Shaping an antibody against a RelE/ParE family toxin

The target, a type II toxin-antitoxin system RelE/ParE family toxin from Bacillales: MVKIKWSLPAVKDLEEKCTYIAQDSNEYARMFAQRIIETIESVAVFPLSGRVAPEMKNETIGEKIYSNYRIIYQINNENIEIVRIIHNARELSKLDQ

The starting antibody Fv: VH: EVQLQESGAELMKPGASVKISCKATGYTSTVYPIEWIKQRPGHSLEWIGEIILLFRFTYYNEKVKGKVTFTADASSNTAYMQLSSLTSEDSAVYYCARLLNGSNYWGQGTTLTVSS VL: DIELTQSPATLSVTPGDSVSLSCRASQSVNNRLHWYQQKSHESPRLLIKYASTLNSGIPSRFSGSGSGTDFTLSINSVETEDFGVYFCQQNYGFIPTFGGGTKLDIK

In silico complex, binder last:
């Protein structure tokens, strides 16, 4: 069984996005949270279903897209760690650090 | 595996308030919402709303406006639902649940009886 | 809110019969329609997710079909443990809603 682990930056990303959307619509903020979490849960079932991030030898960093957001995750031996949830325009190379 | 454990049955008088708890144990995350569902005898299920435990984001079904308040204790992975100004129409089984994508967990239900 | 209408309200069958239960949505929910079984004094149990995907641990005699507004739960060769109430649920709209249920009884 693959477990999902949330990094602190990813938790903060989710909270900030929900708060921002809620300024306009609580309904859409709820939908956003639900869909992001659904998408993340699908990675636990099919960890390689996302796109492969730039090649890194001994590591696998994947991404899944929901709407205009990229969910960046790292596949480890015992878990999948959610690294960031960022808007599409953000460059992936800044997240490798 | 995830388990959702609710508080025990409640017998209440009209006009009172009650607080029902839902504790998540096993592998789980406080960023995942806990959802609340009402089922009156002989009726279908009615979605009440949800709370994300970690940052207490709440959303309520418009039908329960002013009746229900959600709170949470993220350190104990526990959600609470408070019902106020109880009437006989509040008599029901209340479930907490996590209804996401392939991760579908339900509490055992909390029976609330409101009678004079 | 998206209304789900289930039919029939009650279906009486003999074990071994094959049955189909209907759920109709007031507007398209794409494939975001899920089926639950509930037995007396128990919590609902997920059978089918996303219209047609069998949930883990559910017997293969259960199947789901449909998309948009018309959905069907099928049970091939009903067994005695299958009697109970069946609900559909959608999570396409802003809030989830449930159908009124179909009670499956022994004839």

The site is a largely helical face of the target. Trp6, Val11, Leu14 and Ile37 offer hydrophobic surface, while Arg30, Arg35, Glu38 and Glu41 supply charges. Numbering is sequential along each chain. All structures and outcomes here are unverified predictions, computed rather than measured. Each design is compared with the parent sequence, the best so far.

Problem: Would light-chain p.Tyr50Asp be preferred over the parent sequence for engaging the target?

Solution: No; neither is predicted to bind better, so the parent stays. Tyr50 only grazes target Glu38 and aspartate finds no lasting partner, so little seems at stake.

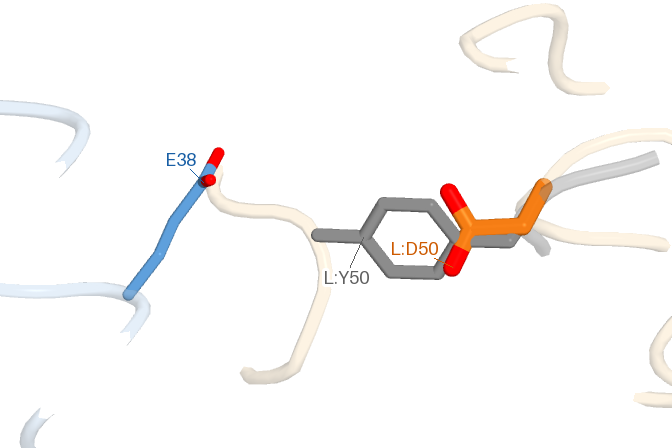
Light-chain p.Tyr50Asp near target Glu38, with the old side chain gray, the new one orange and target residues blue. These views use one predicted model apiece and draw its polar contacts as dashes; some don't hold up in repeat predictions, and the text doesn't count them.

Problem: What is the expected affinity change for heavy-chain p.Leu54Ile + p.Gly102Leu?

Solution: A predicted increase, and both mutations are kept. Ile54 meets target Val11 as leucine did, and position 102 has no stable contact before or after. Heavy-chain Phe55 gains target Val11 and heavy-chain Asn101 gains target Glu41, but other contacts disappear, leaving the cause unclear.

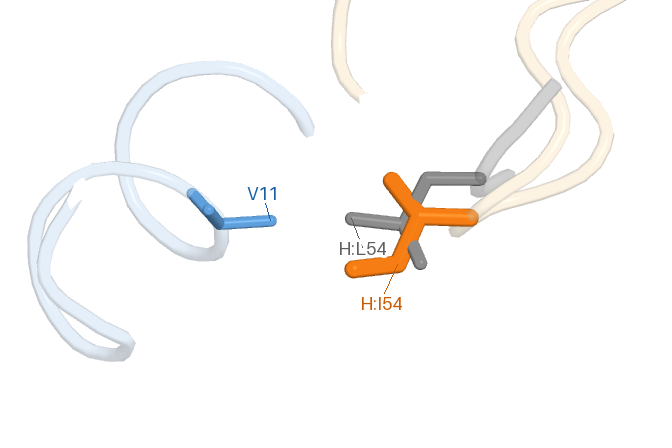
Heavy-chain p.Leu54Ile beside target Val11.

Problem: What is the modelled binding outcome of heavy-chain p.Phe55Trp?

Solution: A reduction. Both rings rest against target Val11, Leu14 and Glu15, but neighbouring heavy-chain Phe57 loses target Ala29. The larger ring may crowd this part of CDR-H2.

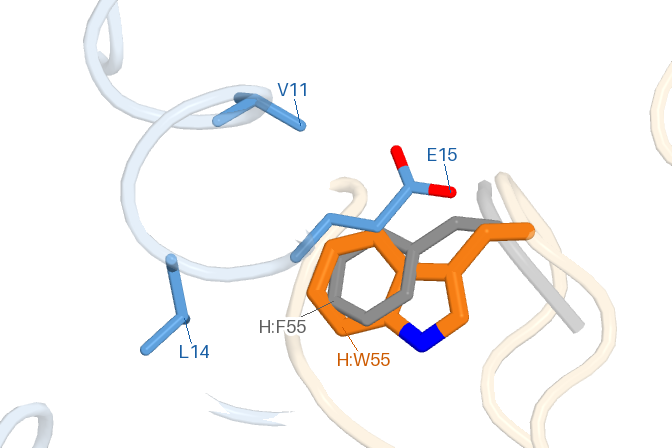
Heavy-chain p.Phe55Trp with target Val11, Leu14 and Glu15.

Problem: Is heavy-chain p.Pro33Leu predicted to bind more tightly than the parent sequence?

Solution: Yes, and it becomes the parent. Proline makes no lasting contact, whereas leucine reaches target Ile37, a hydrophobic match that plausibly explains the gain. Heavy-chain Tyr32 lets go of target Ile37 and Glu41, while heavy-chain Glu35 and Glu50 regain polar bonds to target Arg30 and Gln34, respectively.

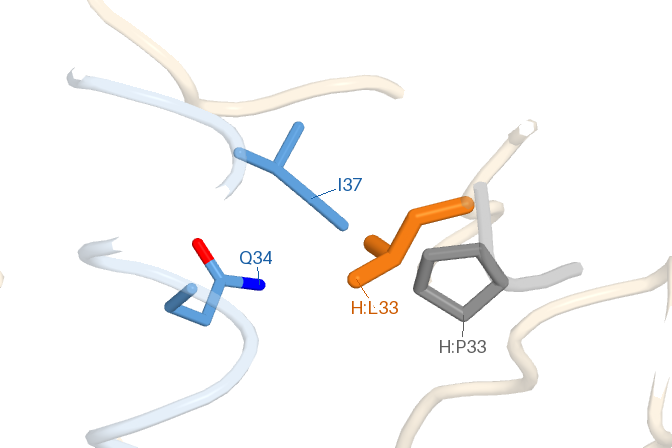
Heavy-chain p.Pro33Leu with target Gln34 and Ile37.

Problem: Where does heavy-chain p.Val31Ala + p.Leu33Gln land relative to the parent sequence?

Solution: Far below it in predicted binding. Val31 touches target Trp6, Leu14 and Ile37, but alanine reaches only Trp6. Polar Gln33 gives up target Ile37 and merely brushes Gln34. Both mutations thin the hydrophobic packing, so either could be responsible.

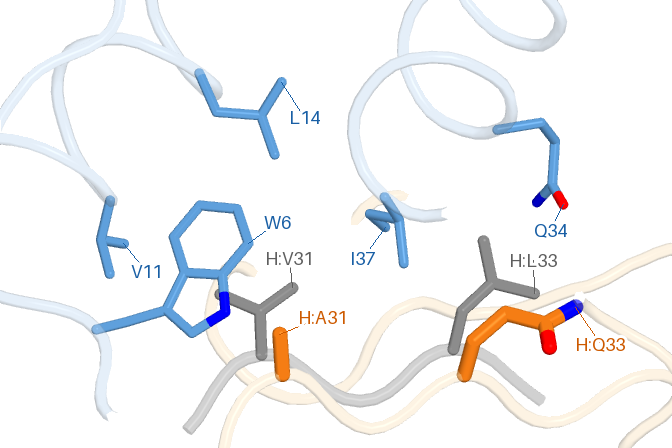
Heavy-chain p.Val31Ala + p.Leu33Gln with target Trp6, Val11, Leu14, Gln34 and Ile37.

Problem: Would heavy-chain p.Glu50His + light-chain p.Asn91Ala be preferred over the parent sequence?

Solution: No, the parent is predicted to bind better. His50 hydrogen-bonds to target Arg30 but lacks glutamate's salt bridge and its bond to target Gln34. With Ala91, the backbone hydrogen bond from that position to target Arg35 also goes. This design cannot separate the two losses.

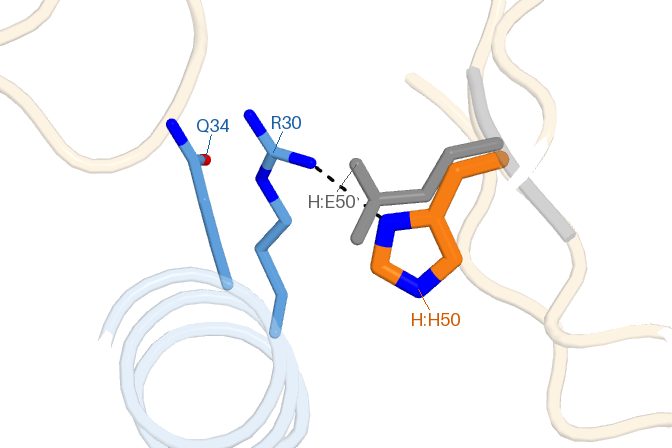
Heavy-chain p.Glu50His with target Arg30 and Gln34.

Problem: What is the expected affinity change for heavy-chain p.Glu50Met?

Solution: None to speak of, so glutamate stays. Methionine still lies against target Arg30, although the bond to target Gln34 and the salt bridges from heavy-chain positions 35 and 50 vanish. Salt bridges require shedding bound water, so their net value here may be small.

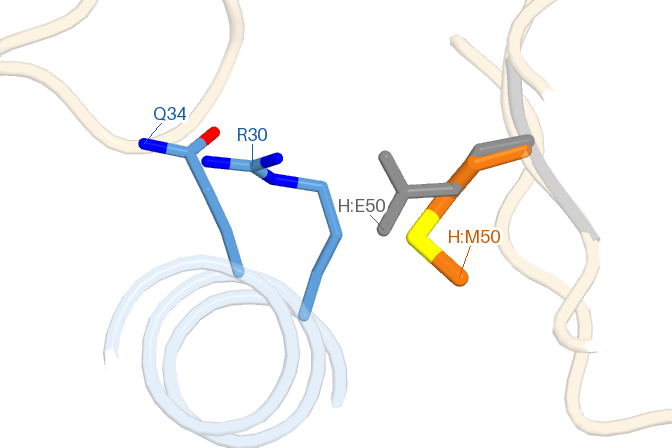
Heavy-chain p.Glu50Met with target Arg30 and Gln34.

Problem: What is the modelled binding outcome of heavy-chain p.Phe55Trp, now alongside Leu33?

Solution: A reduction. Tryptophan retains target Val11, Leu14 and Glu15 and adds Cys18, but heavy-chain Phe57 loses Cys18. The extra bulk seems to compete with its neighbour.

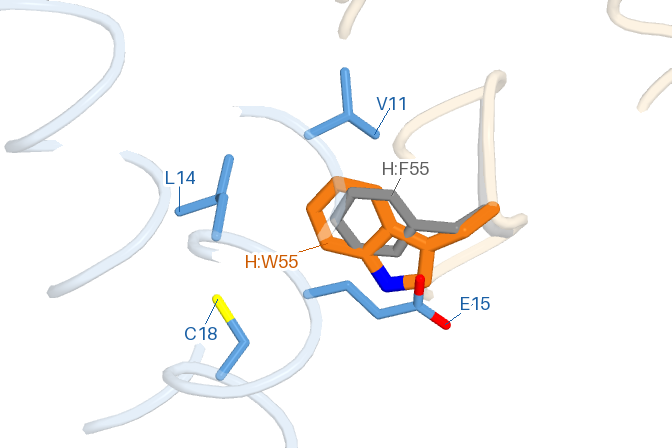
Heavy-chain p.Phe55Trp with target Val11, Leu14, Glu15 and Cys18.

Problem: Is heavy-chain p.Phe55Tyr predicted to bind more tightly than the parent sequence?

Solution: No, far less tightly. The ring keeps target Leu14 and Glu15 but loses Val11, and heavy-chain Leu33 slips off target Ile37. This spot probably suits a compact nonpolar ring, with little tolerance for an added hydroxyl.

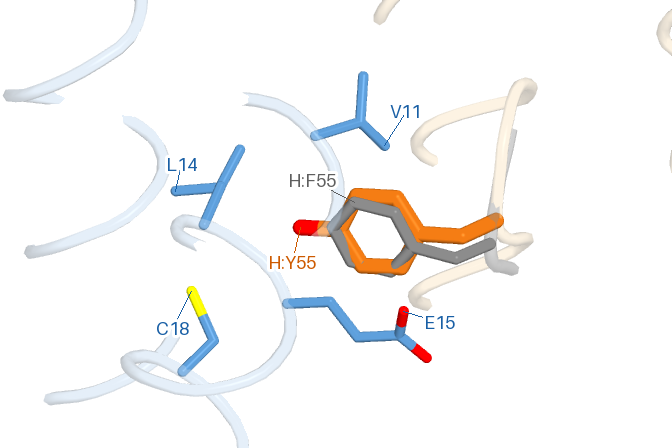
Heavy-chain p.Phe55Tyr with target Val11, Leu14, Glu15 and Cys18.

Problem: Where does heavy-chain p.Arg98Phe land relative to the parent sequence?

Solution: On par in predicted binding, so arginine stays. The salt bridge to target Glu41 gives way to ring packing against the same residue, which may compensate. Heavy-chain Leu100 also replaces Leu33 against target Ile37.

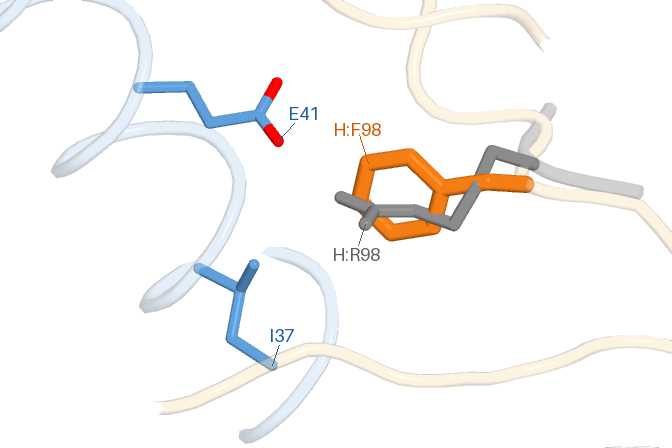
Heavy-chain p.Arg98Phe with target Ile37 and Glu41.

Problem: Would heavy-chain p.Thr30Trp be preferred over the parent sequence?

Solution: No, the parent is predicted to bind far better. Thr30 touches target Trp6 and hydrogen-bonds to the backbone of target Ile4 and Trp6. Tryptophan keeps the packing and adds target Leu8, but forfeits both bonds. Heavy-chain Leu33 also loses target Ile37, suggesting that the bulky ring displaces CDR-H1.

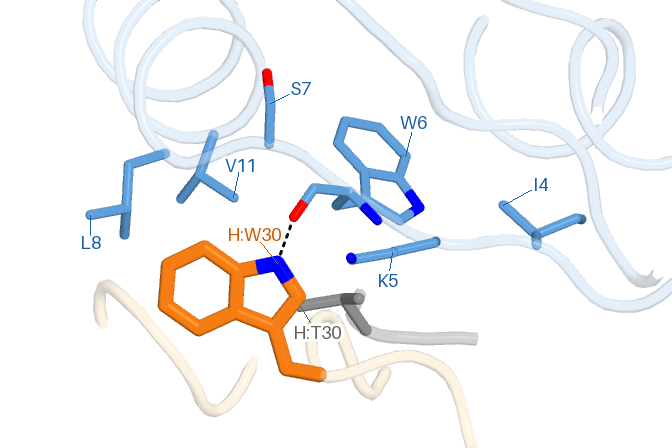
Heavy-chain p.Thr30Trp with target Ile4, Trp6, Leu8 and Val11.

Problem: What is the expected affinity change for heavy-chain p.Thr30Met + light-chain p.Tyr50Glu?

Solution: A predicted increase, and both mutations carry forward. Met30 trades threonine's contacts for target Leu8 and Val11, while heavy-chain Tyr27 regains a hydrogen bond to the target's Ile4 backbone. Light-chain Glu50 drops the bond tyrosine had made to target Glu38 in this parent and finds no replacement. Flexible methionine may fit where a rigid ring cannot, though neither mutation is tested alone.

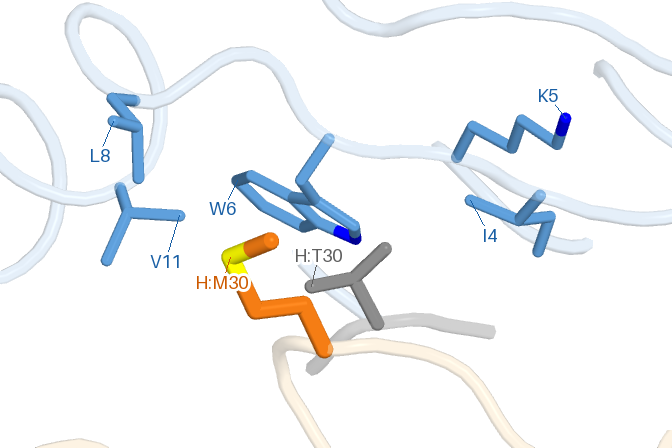
Heavy-chain p.Thr30Met with target Ile4, Trp6, Leu8 and Val11.

Problem: What is the modelled binding outcome of heavy-chain p.Phe57Ser?

Solution: A reduction. Phenylalanine covers target Cys18, Ala22 and Ala29, whereas serine holds none of them. These small side chains probably leave room that a large hydrophobic partner can fill.

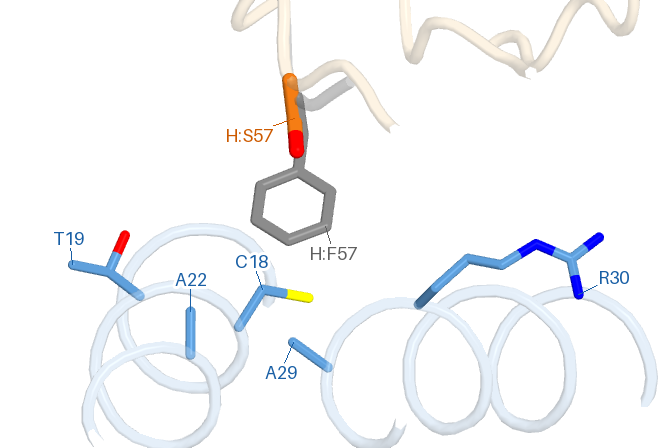
Heavy-chain p.Phe57Ser with target Cys18, Ala22 and Ala29.

Problem: Is light-chain p.Arg32Leu + p.Phe94Asp predicted to bind more tightly than the parent sequence?

Solution: No, less tightly. Leu32 loses the salt bridge to target Glu38, though it removes a like charge near target Arg35. Asp94 keeps the backbone bond to target Arg30 but abandons target Tyr28 and Met31 and puts negative charge beside target Glu27. Either mutation could be costly.

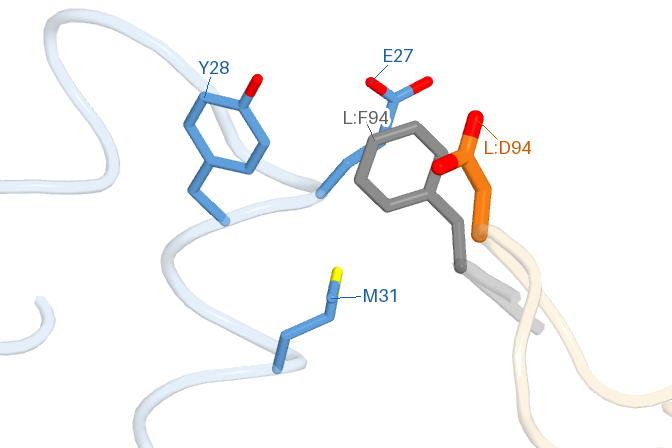
Light-chain p.Phe94Asp with target Glu27, Tyr28 and Met31.

Problem: Where does heavy-chain p.Met30Tyr + p.Arg98Asn land relative to the parent sequence?

Solution: Below it in predicted binding. Tyr30 retains target Leu8 and Val11 and adds Trp6, while Asn98 loses target Glu41 entirely. A ring at position 30 may again fit poorly, or the lost salt bridge may matter with no packing to replace it.

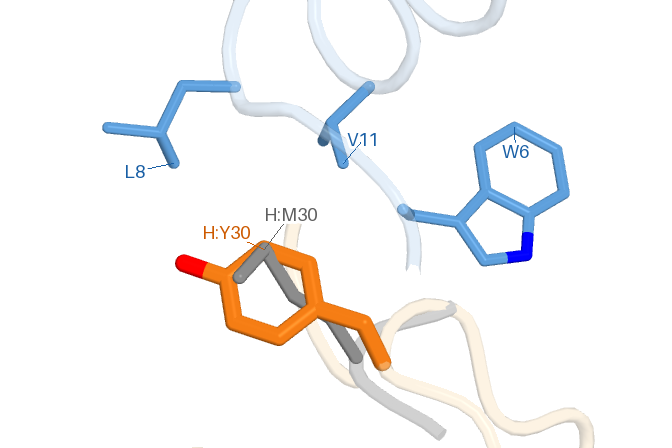
Heavy-chain p.Met30Tyr with target Trp6, Leu8 and Val11.

Problem: Would heavy-chain p.Val31Leu + light-chain p.Arg32Gln be preferred over the parent sequence?

Solution: No, the parent is predicted to bind far better. Leu31 meets target Trp6, Leu14 and Ile37 as valine does, but heavy-chain Met30 and Phe55 both lose target Val11, hinting at crowding. Gln32 gives up target Arg35 and the salt bridge to Glu38, so the blame cannot be assigned.

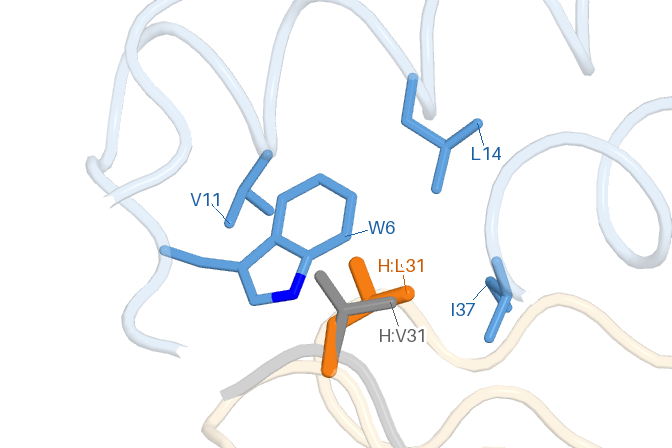
Heavy-chain p.Val31Leu with target Trp6, Val11, Leu14 and Ile37.

Problem: What is the expected affinity change for heavy-chain p.Tyr59Gly?

Solution: None to speak of, so tyrosine stays. Glycine sheds most of the ring's contact with target Asn26, Glu27 and Arg30. New contacts from heavy-chain Phe57 to target Arg30, and from the heavy-chain Thr58 backbone to target Asn26, may compensate.

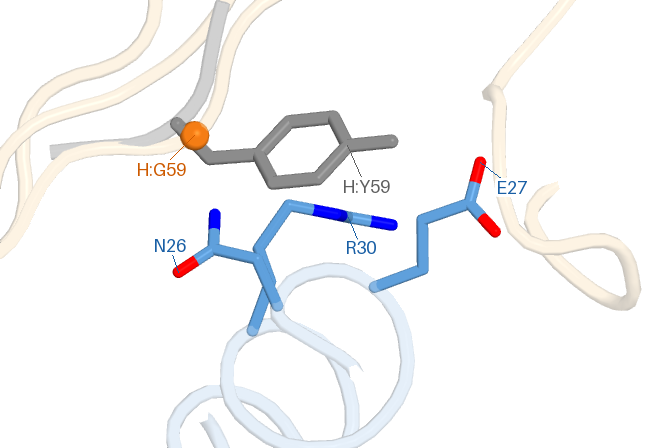
Heavy-chain p.Tyr59Gly with target Asn26, Glu27 and Arg30.

The best design carries heavy-chain p.Thr30Met + p.Pro33Leu + p.Leu54Ile + p.Gly102Leu and light-chain p.Tyr50Glu. It is predicted to bind far better than the start, with a confidently modelled interface in which heavy-chain Leu102 now touches target Glu41, Ser42 and Val45.

Its sequence: VH: EVQLQESGAELMKPGASVKISCKATGYTSMVYLIEWIKQRPGHSLEWIGEIILIFRFTYYNEKVKGKVTFTADASSNTAYMQLSSLTSEDSAVYYCARLLNLSNYWGQGTTLTVSS VL: DIELTQSPATLSVTPGDSVSLSCRASQSVNNRLHWYQQKSHESPRLLIKEASTLNSGIPSRFSGSGSGTDFTLSINSVETEDFGVYFCQQNYGFIPTFGGGTKLDIK

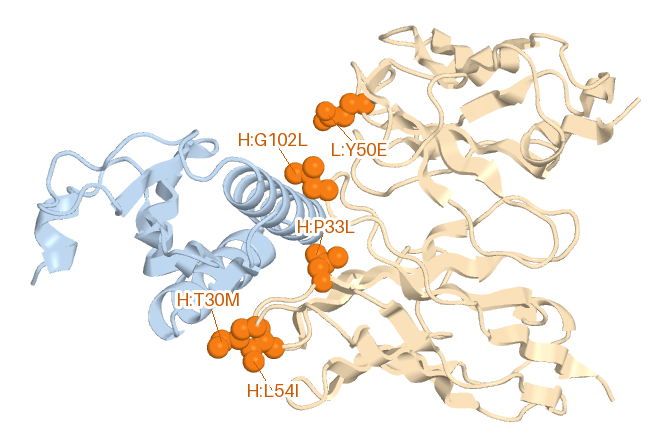
The final complex, with the target pale blue, the antibody pale orange and side chains that differ from the start as orange spheres.

The predictions favor closely sized hydrophobic side chains on the heavy chain: leucine at 33 against target Ile37, phenylalanine at 55 against target Val11 and Leu14, and phenylalanine at 57 over target Cys18, Ala22 and Ala29. Evidence from paired mutations, which is less certain, supports heavy-chain Met30, Val31, Ile54 and Leu102, along with light-chain Arg32 against target Glu38 and light-chain Phe94 against target Tyr28 and Met31.

They allow more freedom at heavy-chain 50 and 98, where packing can apparently replace a salt bridge, and at heavy-chain 59 and light-chain 50. They disfavor aromatic rings at heavy-chain 30, a larger or more polar ring at 55, and small or polar replacements that uncover the target's hydrophobic surface.